Nanobody mutants against a Bacillales decarboxylase

The target was a Bacillales S-adenosylmethionine decarboxylase or arginine decarboxylase.

Target sequence: MYKRILHDGKLCYGKHAMFHLVNCNEHILSIEAVQTFITALVQEIKMVAFGGCQCFRFGEGDEIGLSGVQLIYTSSITIHTNDLHREGYLDVFSCKDFSEDQVTDSINKFFLPERVECQTIFRE

Starting nanobody, numbered sequentially: ELQLVESGGGLVQAGGSLTVSCAASGRTFSFLGVGWSRQAPGKERELVAGITFDGRTKYADSVKGRFTISRDNAKNTLYLQMNSLKPEDTAMYYCAAWYGFGEELISVERAQYWGQGTQVTVSG

In silico complex, binder last:
Amino acid sequence: MYKRILHDGKLCYGKHAMFHLVNCNEHILSIEAVQTFITALVQEIKMVAFGGCQCFRFGEGDEIGLSGVQLIYTSSITIHTNDLHREGYLDVFSCKDFSEDQVTDSINKFFLPERVECQTIFRE
Amino acid sequence: ELQLVESGGGLVQAGGSLTVSCAASGRTFSFLGVGWSRQAPGKERELVAGITFDGRTKYADSVKGRFTISRDNAKNTLYLQMNSLKPEDTAMYYCAAWYGFGEELISVERAQYWGQGTQVTVSG
Repeated sequence: MYKRILHDGKLCYGKHAMFHLVNCNEHILSIEAVQTFITALVQEIKMVAFGGCQCFRFGEGDEIGLSGVQLIYTSSITIHTNDLHREGYLDVFSCKDFSEDQVTDSINKFFLPERVECQTIFRE
Repeated sequence: ELQLVESGGGLVQAGGSLTVSCAASGRTFSFLGVGWSRQAPGKERELVAGITFDGRTKYADSVKGRFTISRDNAKNTLYLQMNSLKPEDTAMYYCAAWYGFGEELISVERAQYWGQGTQVTVSG
């Protein structure tokens, strides 16, 4: 019950997918757009949000960007962005399985990046 | 909070045309899927038409070819053009909004926001 994700014959605690969004449209610059994206993503991967999505702009100079956090009942989703380069770094960590392809599809539809790179780690 | 206000309903003869509209306020309309559902007396609310944030559409079979959904993101307004109206199109028409980026997520069950409705009555 505690470790429910089966990977390579072993039960793992969680699946951690990390996405690099390269050269996004202007939605990556908007707090409300990022919040809307995360809220929609939670529903699309069949998770349940716990509390609201928090998103703030901070940083200095070339590092200015957004940081967003959404707790879900099965762990969390975070995003960090850069305004100048229109890049994003999205993390989906969950003890409930989910489809990286669904996340990639949502990223492509909403942010229209030049490319999306994904790496997945299973946490024992 | 997103608010949705419908207008343009009324009485029309069978075979006639009518446009209903939905004005949105309070949140950025352009990031959401939006659409129309309807409810006739004694019947369950049913999806009529939906349009994703980026313009992809979905129609109920009963209205396909007769109704056209469109959105104007600059005016935060959703439209439904209804042609070749039939008495069975008589219903309260409700504007709705969804989080999500695929047309497959447009459904009565998944709607997050609803307007109060506008009555369309088709006589003859």

All structures and outcomes here came from computed predictions, and no affinity was measured.

The first mutant carried L105K in CDR3, and the predicted call was enhanced binding. Leu105 had rested against the target's Glu44, whereas lysine formed a salt bridge with it, a charge pairing that probably explained the gain. The nanobody's Phe53 also picked up a contact with target His27. This mutant became the working design.

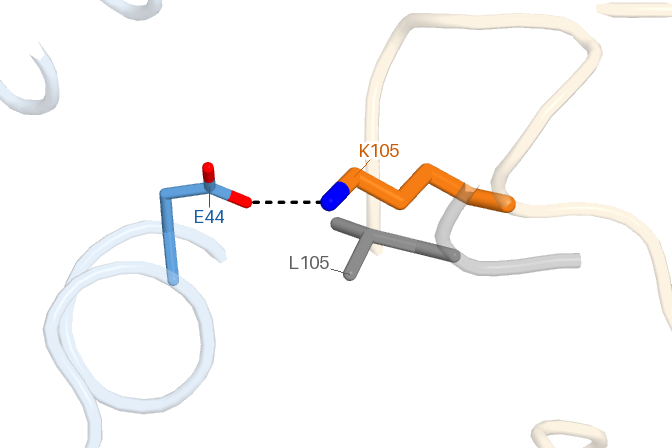
L105K beside target Glu44, with the old side chain in gray, the new one in orange and the target in blue. Throughout, dashed lines are the polar contacts of just the one model drawn; some don't hold up in repeat predictions, and the text doesn't count them.

After Y99P in CDR3, modelled binding moved sharply downward. Tyr99 had lain across Thr36, Thr39 and Ala40 on a target helix, and the mutant could not be placed reliably. Proline removed the aromatic ring and restricted the backbone, either of which could have mattered.

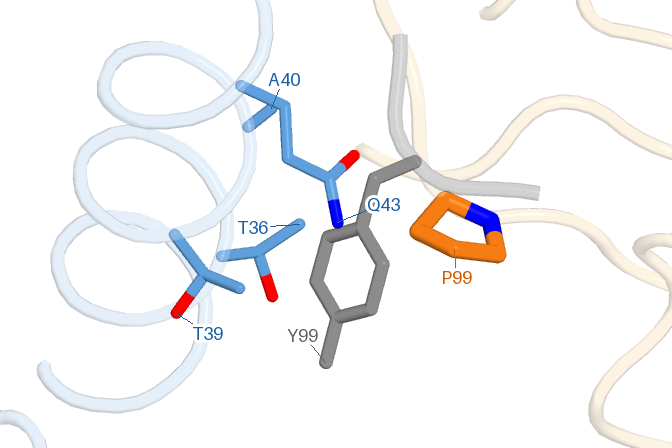
Y99P with target Thr36, Thr39, Ala40 and Gln43.

For F31W with K105G, predicted affinity was greatly diminished versus the working design. In CDR1, tryptophan touched the same target residues as Phe31 had: His27, Glu32, Ala33, Thr36 and Phe110. Gly105 gave up the salt bridge to target Glu44, and the nanobody's Phe53 lost its contact with His27. Neither change was tried alone, so the cost could not be assigned.

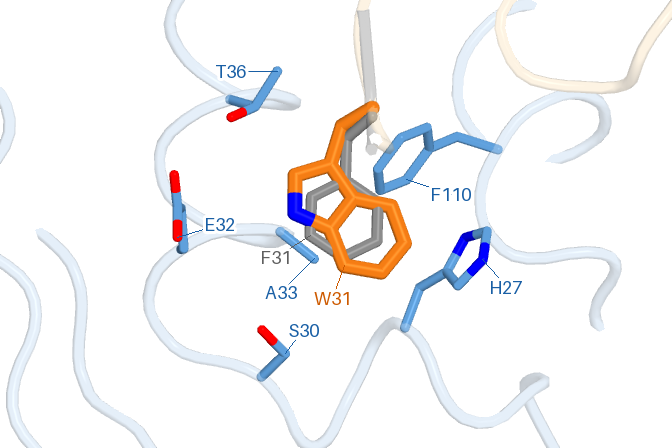
F31W among target His27, Glu32, Ala33, Thr36 and Phe110.

With Q112K in place in CDR3, computed binding fell steeply. Gln112 had made a hydrogen bond to target Gln43, and the mutant yielded no trustworthy complex. A glutamine amide can both donate and accept hydrogen bonds, so a charged side chain that only donates may have been a poor substitute.

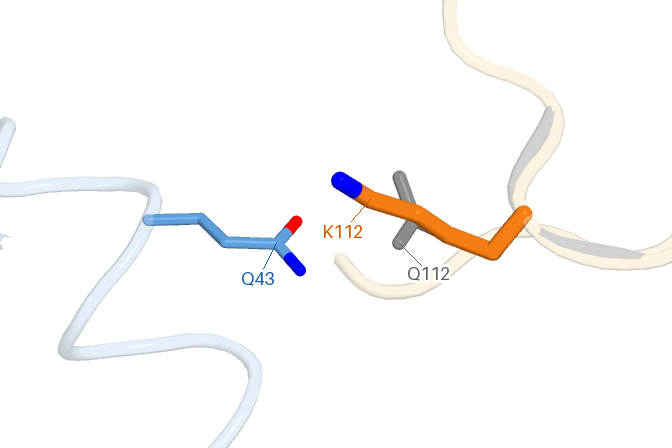
Q112K near target Gln43, overlaid on the working design's pose.

Binding after R27N in CDR1 was predicted to be much weaker. Arg27 had only grazed target Glu32, and the mutant's position on the target was uncertain. Losing a long, positive side chain near an acid may have hurt, although so faint a contact hardly explained the size of the drop.

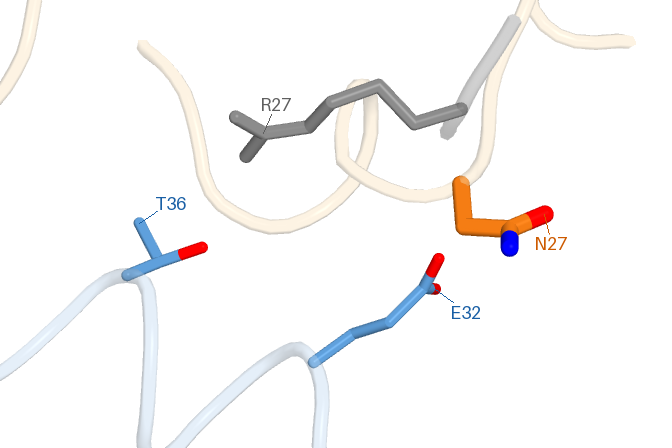
R27N near target Glu32 and Thr36, overlaid on the working design's pose.

Next came F53L in CDR2, and the predicted call was greatly reduced binding. Phe53 had leaned on the rings of target His27 and Phe110, while the leucine mutant had no dependable binding mode. Hydrophobicity alone was apparently insufficient, and a flat ring probably fitted these neighbours better.

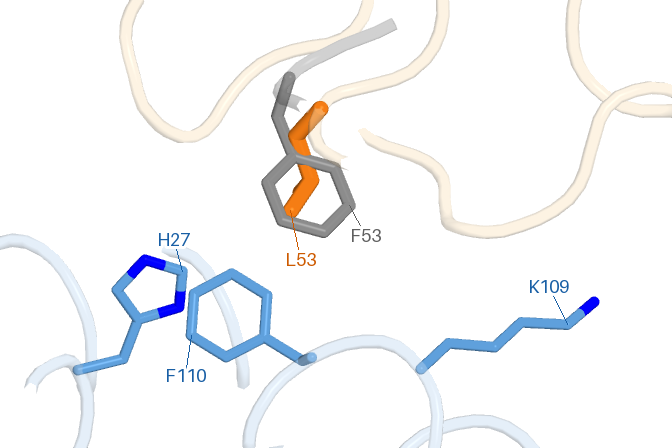
F53L with target His27, Lys109 and Phe110.

After F31I together with F101L, modelled binding moved far downward. Phe31 had covered the target patch around Ala33, while Phe101 in CDR3 had sat against target Phe37, Ala40, Ser106, Lys109 and Phe110. No credible complex emerged. Smaller, branched side chains may have left these surfaces poorly filled, but this mutant did not separate the two effects.

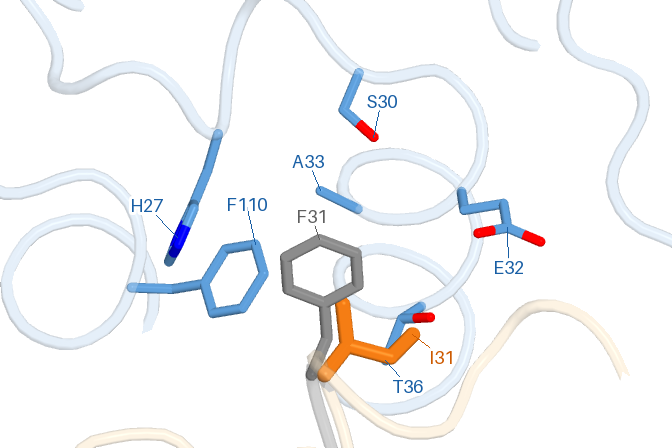
F31I among target His27, Glu32, Ala33, Thr36 and Phe110, overlaid on the working design's pose.

For F53Y, predicted affinity was diminished. Tyrosine kept the ring contacts with target His27 and Phe110 and added a hydrogen bond to the backbone of Lys109. However, the nanobody's Phe101 lost touch with target Ser106 and Lys109. The new bond seemed to come at the expense of packing nearby.

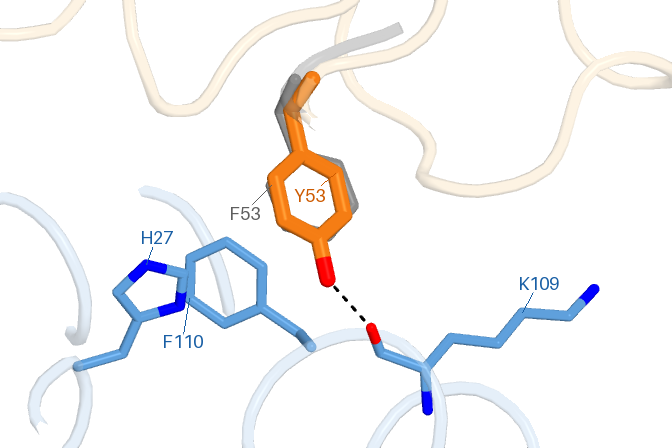
F53Y with target His27, Lys109 and Phe110.

With F101R in place, computed binding fell sharply. Phe101 had occupied the largely nonpolar patch around target Phe37, Ala40 and Phe110, and the mutant could not be positioned with confidence. Burying a positive charge there, close to target Lys109, was probably costly.

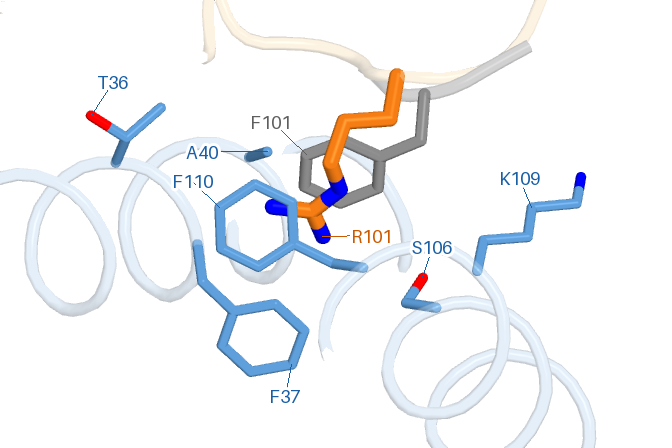
F101R among target Phe37, Ala40, Ser106, Lys109 and Phe110, overlaid on the working design's pose.

Binding after R27K with G102S was predicted to be stronger. Where Arg27 had merely brushed target Glu32, Lys27 lay against it and formed a salt bridge. In CDR3, Gly102 had made no consistent contact, and serine just reached target Lys109. The salt bridge offered a plausible explanation, but either change could have contributed. Both joined L105K in the working design.

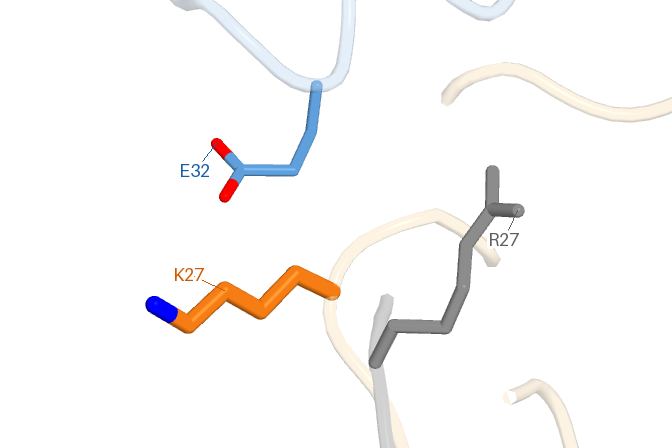
R27K beside target Glu32, with the previous nanobody overlaid on the new pose.

The next mutant carried Y99R, and the predicted call was greatly reduced binding. Tyrosine had spanned target Thr36, Thr39 and Ala40, whereas arginine gave no reliable arrangement. As with proline, the ring was gone, and a long, charged side chain seemed unable to replace it on these small, uncharged residues.

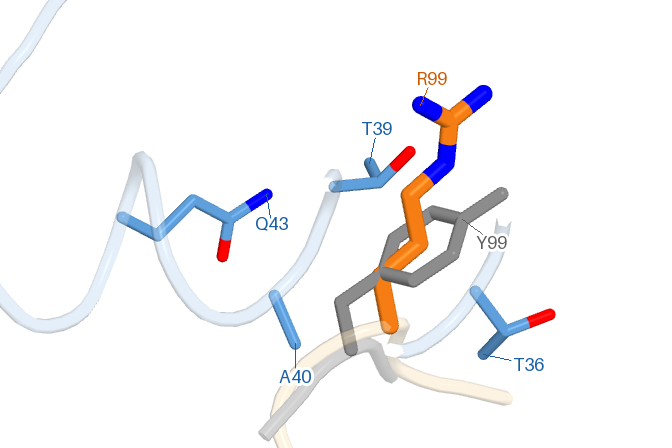
Y99R near target Thr36, Thr39, Ala40 and Gln43, overlaid on the working design's pose.

After F101L alone, modelled binding moved steeply downward. Leucine retained the contacts with target Phe37, Ala40 and Ser106 but lost those that phenylalanine had made with Glu44, Lys109 and Phe110 in this working design. It appeared too small to span the patch.

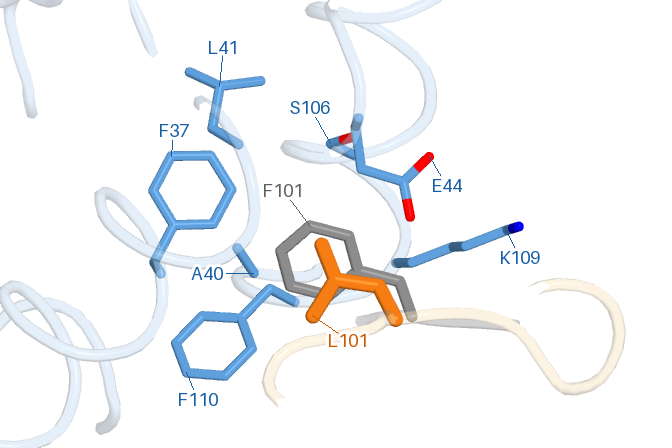
F101L among target Phe37, Ala40, Glu44, Ser106, Lys109 and Phe110.

For F31Q, predicted affinity was far below that of the working design. Phe31 had reached from target His27 and Phe110 across to Glu32, Ala33 and Thr36, and the mutant's placement was doubtful. A flexible, polar amide presumably could not supply the broad nonpolar face of the ring.

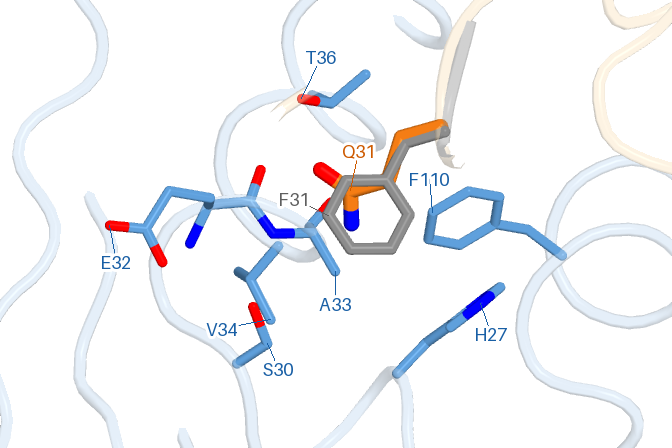
F31Q among target His27, Glu32, Ala33, Thr36 and Phe110, overlaid on the working design's pose.

With F31T and G100E in place, computed binding fell heavily. Threonine offered much less surface than Phe31, and in CDR3 glutamate replaced a glycine that had skimmed target Ala40 and Glu44. No convincing complex was found. Lost packing, crowding or repulsion from Glu44 could each have played a part.

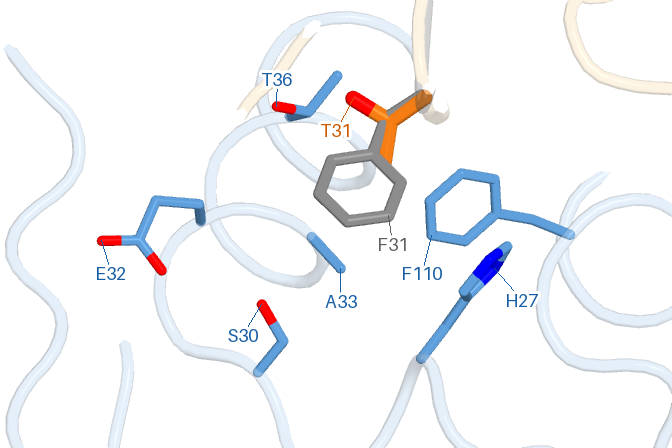
F31T among target His27, Glu32, Ala33, Thr36 and Phe110, overlaid on the working design's pose.

Binding after Y99V was predicted to be much weaker. Valine still met target Thr39 and Ala40 but no longer reached Thr36. Taken with the proline and arginine mutants, this suggested that the position needed a broad side chain able to lie across adjacent turns of the helix.

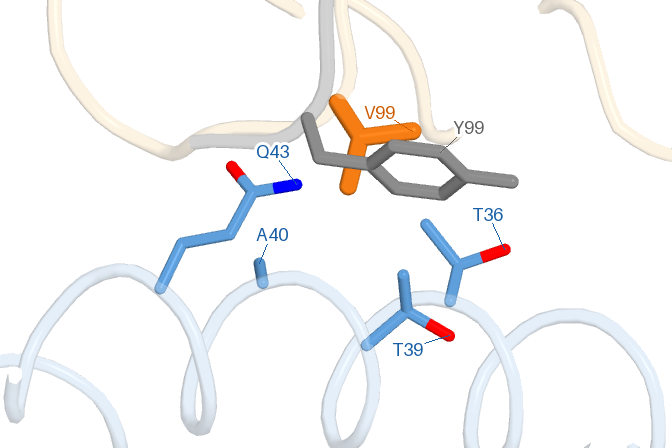
Y99V with target Thr36, Thr39, Ala40 and Gln43.

Next came K105L, a return to the starting residue, and the predicted call was enhanced binding. By this stage Lys105 made only glancing contact with target Glu44, whereas leucine settled against both Gln43 and Glu44. The nanobody's Phe101 and Ser102 gained backbone hydrogen bonds to Glu44. Its Phe53 exchanged target His27 for Lys109, which Phe101 no longer touched. The preference at position 105 thus seemed to depend on context: lysine was favored when it made a salt bridge, and leucine once that bridge had faded in the presence of Lys27 and Ser102. Leu105 was carried into the working design.

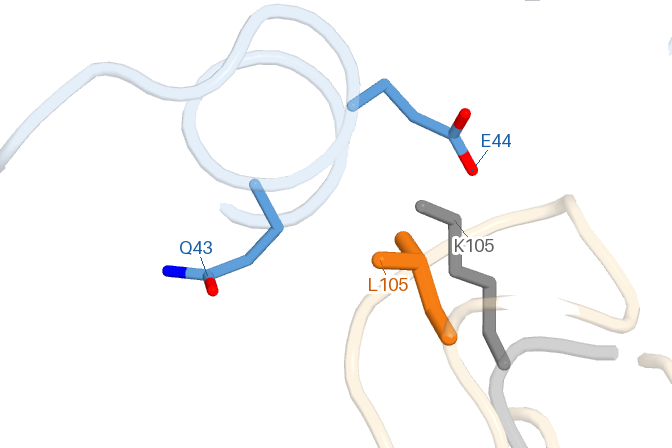
K105L beside target Gln43 and Glu44.

After F101L in this background, modelled binding moved downward. Leucine preserved the backbone hydrogen bond to target Glu44 and the packing with Phe37, Ala40, Glu44 and Ser106, but lost Phe110. The penalty was milder than before, perhaps because the loop kept its hold on Glu44, yet phenylalanine was still preferred.

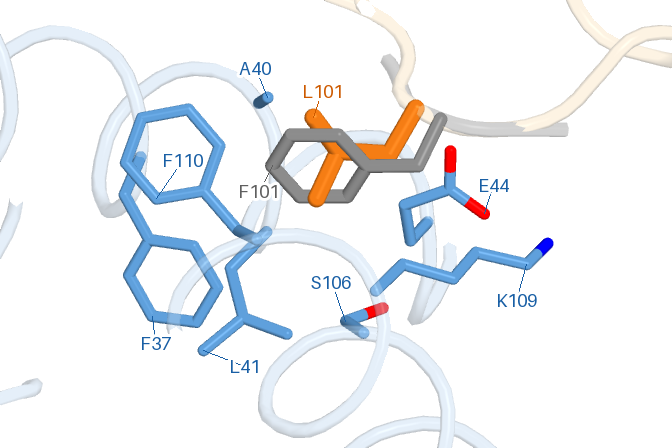
F101L among target Phe37, Ala40, Glu44, Ser106, Lys109 and Phe110.

The best design overall was the one produced by K105L, which differed from the start only by R27K and G102S. Its predicted binding was far better than that of the start, and its interface was modelled with confidence.

Final sequence: ELQLVESGGGLVQAGGSLTVSCAASGKTFSFLGVGWSRQAPGKERELVAGITFDGRTKYADSVKGRFTISRDNAKNTLYLQMNSLKPEDTAMYYCAAWYGFSEELISVERAQYWGQGTQVTVSG

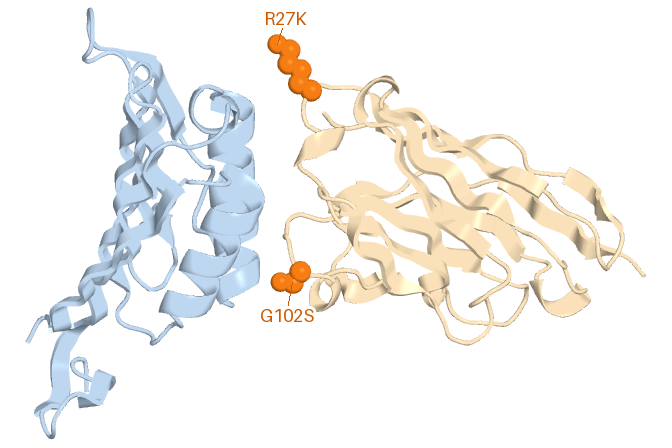
The final complex, with the target in pale blue, the nanobody in pale orange and the side chains changed by R27K and G102S as orange spheres.

The predictions favored a binder that laid aromatic side chains on this target's helical surface. The nanobody's Phe31 covered the patch around Ala33, Phe53 met Lys109 and Phe110, Tyr99 lay along Thr36, Thr39 and Ala40, and Phe101 filled the space by Phe37 and Phe110. Around those rings, the preferred combination was Lys27 beside target Glu32, Ser102 hydrogen bonding to Glu44, and Leu105 against Gln43 and Glu44, with the nanobody's Gln112 left unchanged. The predictions argued against smaller, polar or charged replacements for the rings, an added hydroxyl at position 53, and a short, neutral side chain at position 27. Lysine at position 105 appeared worthwhile only where it could form a salt bridge with target Glu44.